User: What chemical problem does this site pose for a binder?

Reply: The target, an ImmA/IrrE family metallo-endopeptidase from Acetilactobacillus jinshanensis, presents greasy strand residues and backbone hydrogen-bonding groups beside histidines and charged side chains. A binder has to cover the greasy parts without leaving polar groups unpartnered. All structures and outcomes here are model predictions, untested by experiment.

User: We start from a 72-residue minibinder.

Target: MVATMIIDDVINDLVAFAKRHHIIIKFLKMPSGMRSLAFIKQKFIIINTNCPESQLPFKIAHELGHVLLESDDRIFHSKSMDNRFSSEGTANDVALHLLIKFYLDECEEYNLNSVQPIMEQLHIAPKFLAKVQRITKECLTH

Starting binder: NNERFEKYLKIILNELSKMGNLEGAVIRMSSGDDMEEEEELDEEEREETQTFKKMLKTEFKARGFEIIDDDQ

Backbone model:
């Protein structure tokens, strides 16, 4: 199985997940420095595709995290609701859970000796290593 | 190029027009705080980005939307 196919499969999984939760995704090739947009009440995100394809899974999952945690019908619930400084961290936690779950669903025939392939193929920043290790272990043990 | 930016703006506004109640809309314009794409932009790309971002902010403010922009 080639690594480029797993990126596309994870993107499709994220899009299907968004659809099940009534979140609309629009893909636009905006100026390269433009960040993606989340319209919280409308459950609508715009993803800037002017980036390497390997970065799209994280970009999509991150904006989904904001909508899932912050919309009026809150699909996920943050325990740190009284601490606004953790909102980006909490959205990243949701994003990592989605990415790792879908990656593992698509990766059927290989034992993971480390999380390095997950982090490299999905373009996950090195500072998340400990979180990725913990989430991966949880997914594999249950 | 202003024509390309106006095309993007029209696409965004058209999608918004298909939605129901836009009163009190909140737009988050910053995401992926671990992305380092801005550090790799040349001067022209940076100027294009700021121009488009300003155009979006102007239009959203005219419509009464609340903007959350963590990039300052």
């Amino acid at each position: 199985m080639v690594a480029t196919m797993i990126i596309d499969d994870v993107i499709n999984d994220l899009v299907a997940f968004a659809k099940r939760h009534h979140i609309i995704i629009k893909f636009l090739k905006m100026p390269s420095g433009m960040r993606s947009l989340a319209f919280i009440k409308q459950k609508f995100i715009i993803i800037n595709t002017n980036c390497p394809e390997s970065q799209l899974p994280f970009k999509i999952a991150h904006e989904l995290g904001h909508v899932l945690l912050e919309s009026d019908d809150r699909i996920f619930h943050s325990k740190s609701m009284d601490n606004r400084f953790s909102s980006e961290g909490t959205a990243n936690d949701v994003a990592l859970h989605l990415l790792i779950k879908f990656y593992l669903d698509e990766c059927e025939e290989y034992n993971l000796n480390s999380v390095q392939p997950i982090m490299e193929q999905l373009h996950i920043a090195p500072k998340f290593l400990a979180k990725v290790q913990r989430i991966t272990k949880e997914c594999l043990t249950h | 190029n202003n024509e390309r930016f106006e095309k993007y703006l029209k696409i965004i506004l058209n999608e918004l027009s298909k939605m129901g109640n836009l009163e009190g809309a909140v737009i988050r314009m910053s995401s992926g705080d671990d992305m380092e794409e801005e550090e790799e932009l040349d001067e022209e790309e940076r100027e294009e980005t700021q121009t488009f971002k300003k155009m979006l902010k102007t239009e959203f403010k005219a419509r009464g939307f609340e903007i959350i922009d963590d990039d300052q």

What does G24E/G32N/D34Q do to it?

Reply: Computed binding stays about level. In the binder's loops, E24 gains a salt bridge to target K41, while Q34 gives up one to target K127 and lies against F58. N32 loses a backbone hydrogen bond to target H62. These trades may cancel, and the start remains the running best.

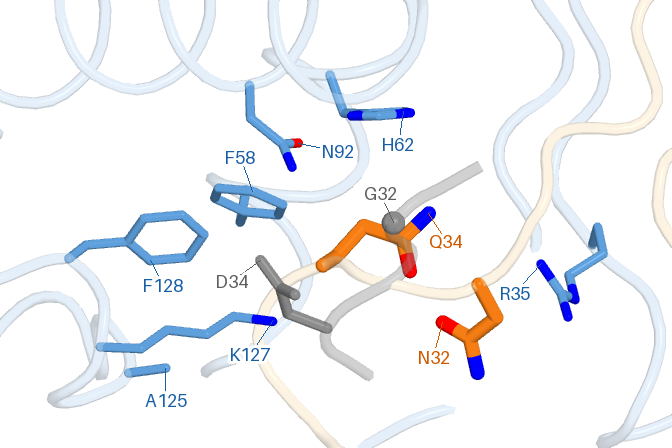
D34Q and G32N near target R35, F58, H62 and K127, with old side chains gray, new ones orange and target residues blue. Dashes in these pictures mark polar contacts in a single prediction; the description keeps to bonds found in a majority of the models.

User: What about E15G/E45M?

Reply: Computed binding goes down. In the binder's first helix, E15 touches target F44 and pairs with K26's positive charge. Glycine loses nearly all of this and tends to loosen helices, making it the likelier cause, since position 45 only grazes the target either way.

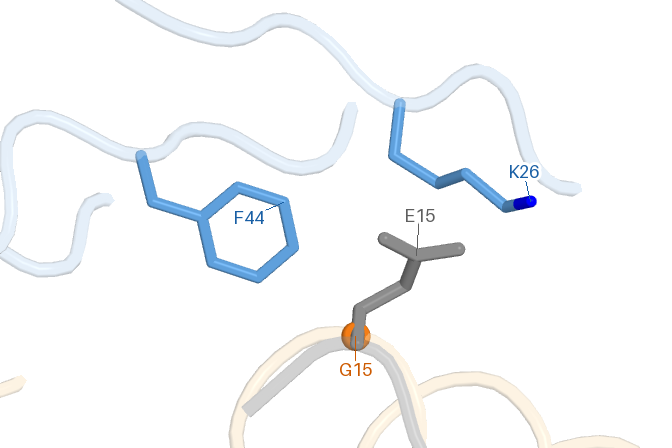
E15G beside target K26 and F44.

User: And G24N/M35R/E37I?

Reply: There is no real shift in computed binding. Among these loop residues, N24 adds a backbone hydrogen bond to target K41, R35 gives up methionine's contact with target F58, and position 37 still has no steady partner. The start is kept.

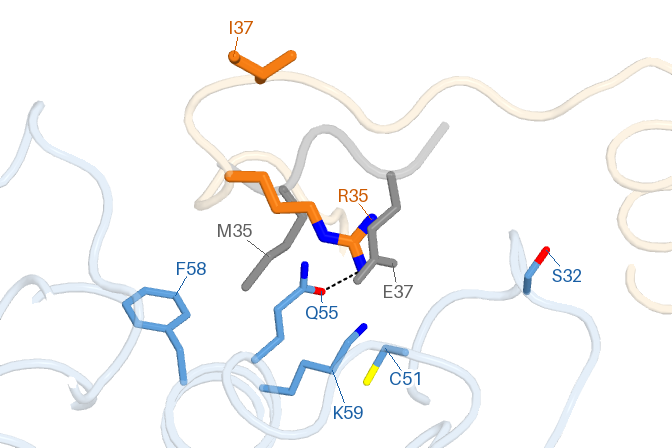
M35R and E37I with target Q55, F58 and K59.

User: How does L16Y/I27M/G32E fare?

Reply: It lowers computed binding. Y16, in the first helix, trades target F44 for a hydrogen bond to Q42, and M27, on the strand, still meets target F39. E32 swaps its backbone bond to target H62 for salt bridges to R35 and K59. The new polar contacts may not repay those lost.

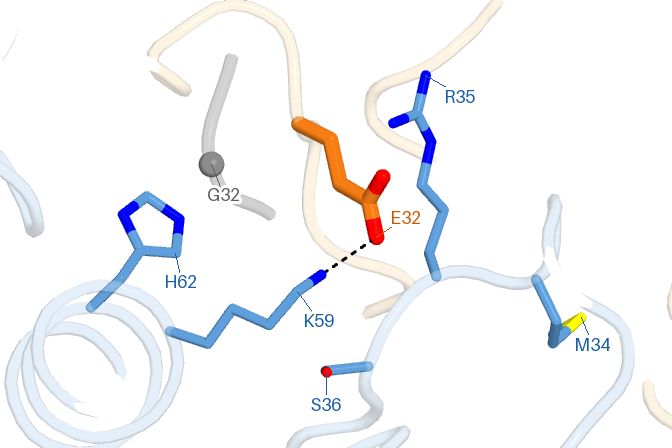
G32E among target R35, K59 and H62.

User: What happens with F5L/M29L/L56I?

Reply: Computed binding holds about steady, so the start stays. L5 in the first helix mostly lets go of target P31, I56 in the second settles against target M34, and L29 covers target L37 as methionine does. These greasy swaps seem tolerated together.

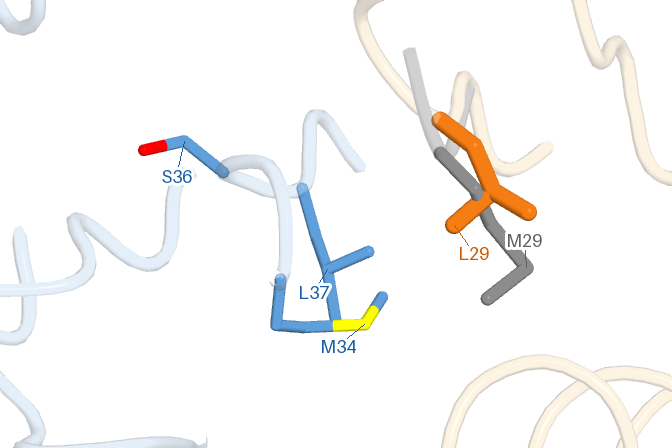
M29L near target M34, S36 and L37.

User: And L16I/M19L/M29F?

Reply: Computed binding goes up, and this becomes the running best. I16 keeps target F39 and F44, and L19 keeps target Q42 and F44. On the strand, F29 reaches target M34 as well as L37. A broad ring plausibly covers that greasy pair better, though no change is isolated.

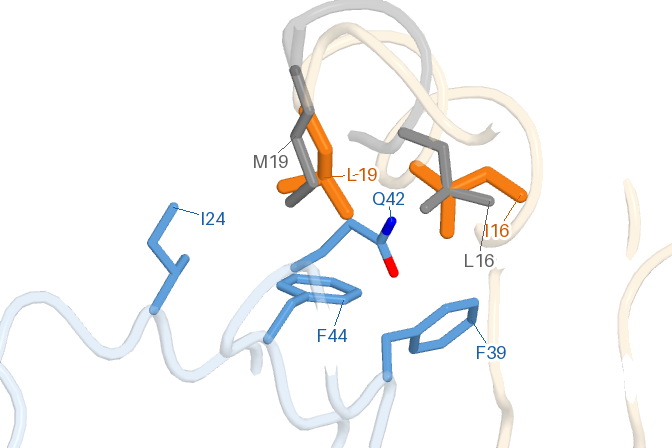
M19L and L16I against target F39, Q42 and F44.

User: What does A25I/E36L/E37N do on top of that?

Reply: Down goes computed binding. The loop residues all gain partners: I25 meets target F39, L36 lies against target Q55, F58, K59 and H123, and N37 bonds to H123's backbone. But binder L22, G24 and V26 lose contacts along target I40 to Q42, which may matter more.

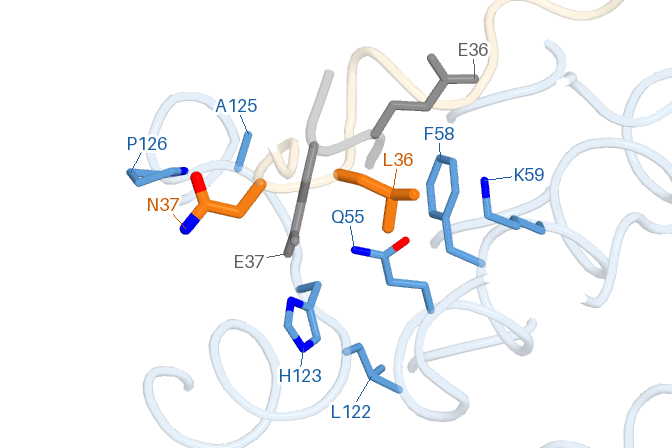
E36L and E37N near target Q55, F58, K59 and H123, with the old binder laid onto the new pose.

User: What about I27V/G32A?

Reply: This pair raises computed binding and is carried forward. V27 still touches target F39, and binder F60 and F65 now join it, perhaps because the smaller strand residue leaves them room. A32 makes a backbone hydrogen bond to target R35, which glycine only brushes. Either change could be responsible.

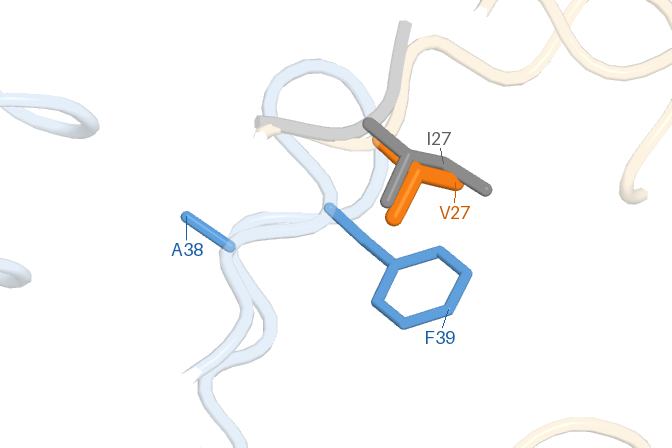
I27V beside target A38 and F39.

User: And Y8E/R28F?

Reply: Computed binding falls. In the first helix, E8 leaves target K29, M30 and P31 for L28. On the strand, F28 keeps the backbone pairing with target A38 but loses arginine's hydrogen bond to H66 and salt bridge to E70. A ring probably suits that polar spot poorly, though a charge against target L28 may also cost something.

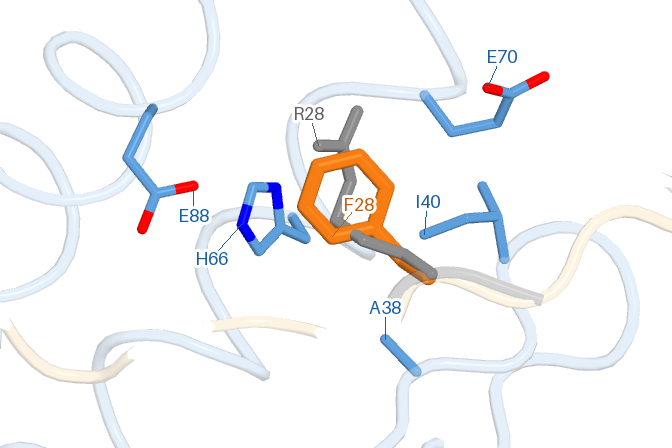
R28F with target A38, I40, H66 and E70.

User: How about E15M/S30T/A32I?

Reply: Computed binding hardly moves, and the running best stands. M15 exchanges the salt bridge to target K26 for greasy contact with F44 and I46. In the loop, T30 preserves serine's hydrogen bonds to target S36 and E63, while I32 trades its bond to target R35 for contact with F58, K59 and H62.

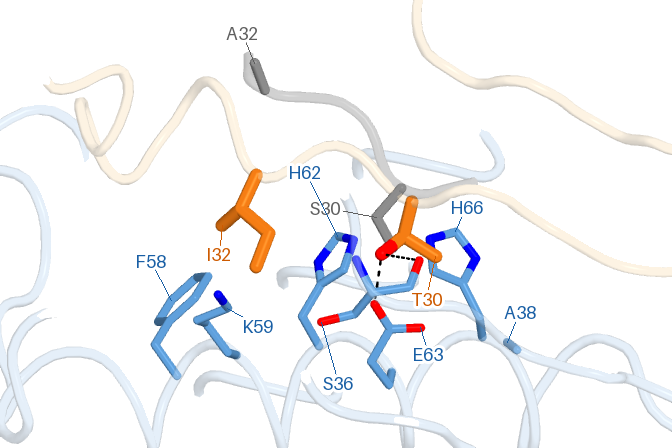
S30T and A32I near target S36, F58, K59, H62 and E63.

User: What comes of I12A/M35F/E36Q?

Reply: A large drop in computed binding. In the first helix, A12 loses isoleucine's contact with target M30 and scarcely reaches L28. In the loop, F35 spreads over target F58, L96 and F128, and Q36 bonds to target L122's backbone. Those gains apparently cannot offset a hollow under the helix, or themselves disturb the fit.

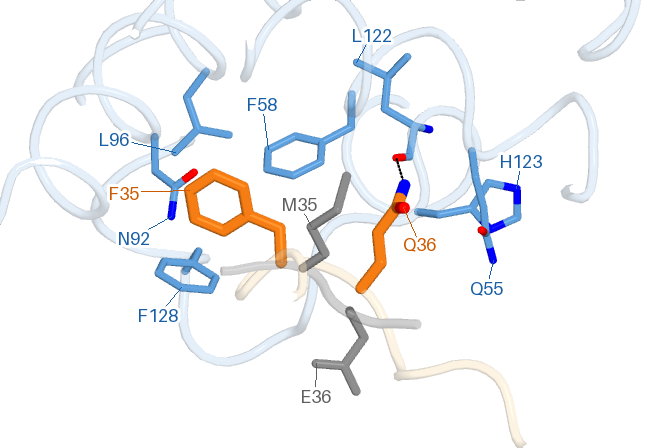
M35F and E36Q with target F58, L96, L122 and F128, the old binder laid onto the new pose.

User: And L41F/E45D/L56A?

Reply: Computed binding goes down. Binder L41 rests on the target's loop at S32 and G33, whereas F41 finds no lasting contact. In the second helix, D45 stays marginal and A56 loses leucine's faint touch on target M34 and L37. Thinner cover of this loop is a plausible cause.

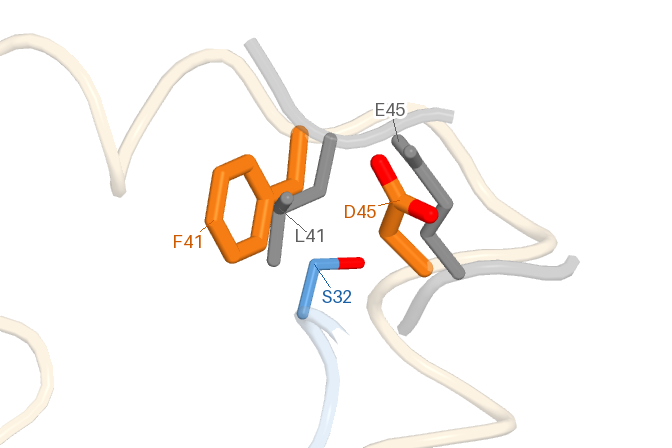
L41F and E45D near target S32, with the old binder laid onto the new pose.

User: What about E15D/I16Y/F60W?

Reply: Computed binding drops sharply. D15 keeps the salt bridge to target K26, and W60, in the second helix, keeps target L37 and F39. Y16 loses target F44, as in the earlier tyrosine trial, suggesting that it fits badly there, although tryptophan's bulk could contribute.

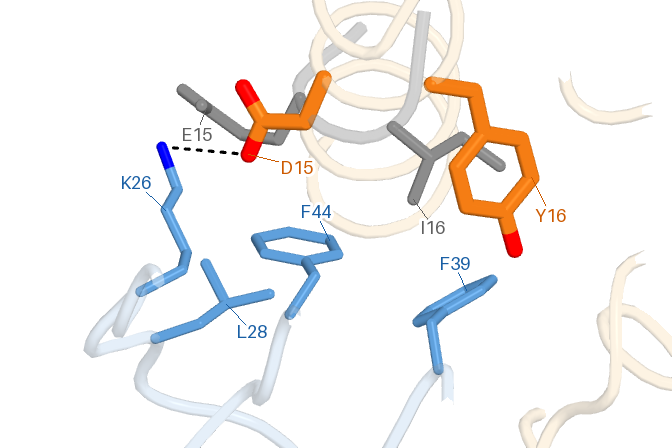
E15D and I16Y by target K26, F39 and F44.

User: And F29L/S30E/L41F?

Reply: That sends computed binding far down. L29 loses target M34, and F41 loses target S32. E30 forfeits serine's hydrogen bonds to target S36 and E63 and sets a negative charge beside E63. Repulsion is a likely contributor, especially as threonine keeps those bonds in a trial with no decline.

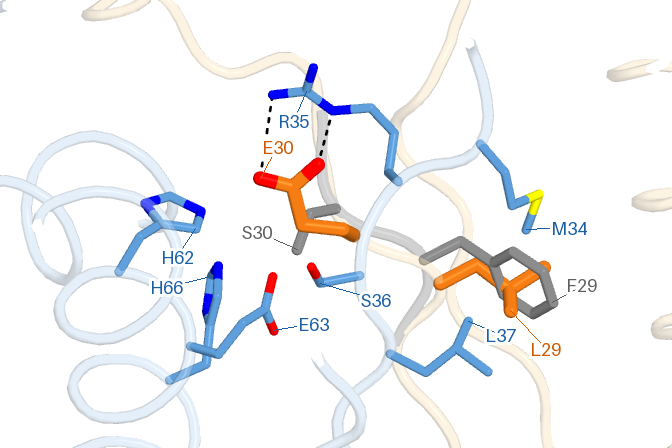
S30E and F29L with target M34, S36, L37 and E63.

User: How does L19Y/F52H fare?

Reply: The loss in computed binding is large. Y19 keeps target F44 but shifts from Q42 to I24. In the second helix, F52 covers target M30, P31 and M34, while the smaller, more polar H52 only skims M34. Uncovering that greasy loop probably hurts, though the changes are not separated.

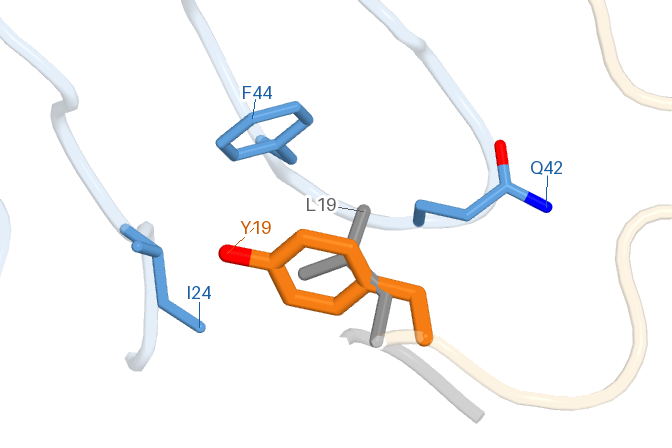
L19Y among target I24, Q42 and F44.

User: What about V26A/S30W/F65P?

Reply: Computed binding plunges, and no reliable bound arrangement emerges, so new contacts cannot be read. In the running best, V26 pairs with target I40, S30 bonds to target S36 and E63, and F65 touches target F39. Tryptophan may be too bulky for serine's place, but any of the changes could be responsible.

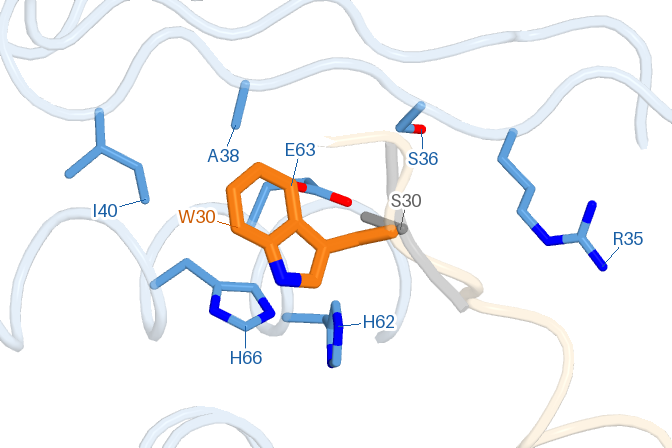
S30W with target S36, H62, E63 and H66.

User: And Y8L/E15D/T49V?

Reply: Computed binding rises, giving a new running best. L8 moves from target K29, M30 and P31 to L28, alongside binder I12, where leucine is a more natural match than the earlier glutamate. D15 retains the salt bridge to target K26, so it is unlikely to explain its earlier trial's drop alone. V49, in the second helix, loses threonine's hydrogen bond to target G33 but still covers G33 and M34. Greasier packing may help, though the credit cannot be divided.

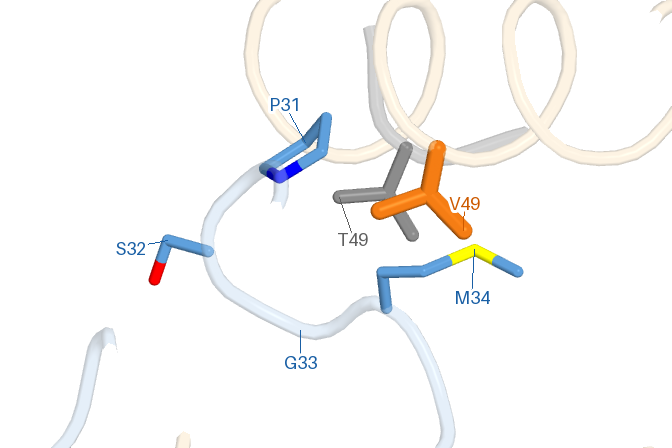
T49V beside target P31, S32, G33 and M34.

User: Which design is best overall?

Reply: That one, carrying Y8L/E15D/I16 from L16I together with M19L/I27V/M29F/G32A/T49V. Its computed binding is far above the start's, and its interface is confidently predicted.

Final binder: NNERFEKLLKIILNDISKLGNLEGAVVRFSSADDMEEEEELDEEEREEVQTFKKMLKTEFKARGFEIIDDDQ

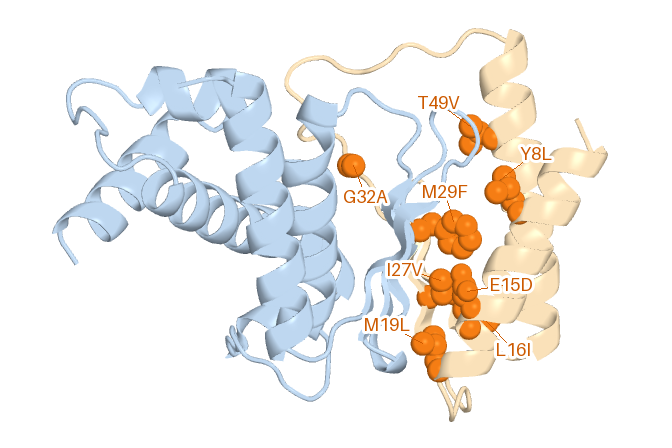
The final complex, with the target pale blue, the binder pale orange and side chains that differ from the start as orange spheres.

User: So what does this target want?

Reply: The predictions favor a binder whose residues 26, 28 and 30 pair backbone to backbone with target I40, A38 and S36. Along that stretch they favor valine at 27, arginine at 28 facing target E70, phenylalanine at 29, and serine or threonine at 30 facing target E63.

In the first helix, aliphatic residues at 8, 12, 16 and 19 suit target L28, I46, F39 and F44. An acid at 15 pairs with target K26, though methionine appears tolerated. Binder L41, V49 and F52 cover the target's loop from M30 to M34, while F60 and F65 close around target F39.

Since the changes come in groups, the cautions are inferences: avoid tyrosine at 16, acid or great bulk at 30, glycine at 15, alanine at 12, histidine at 52, and extra loop contacts made at the expense of these anchors.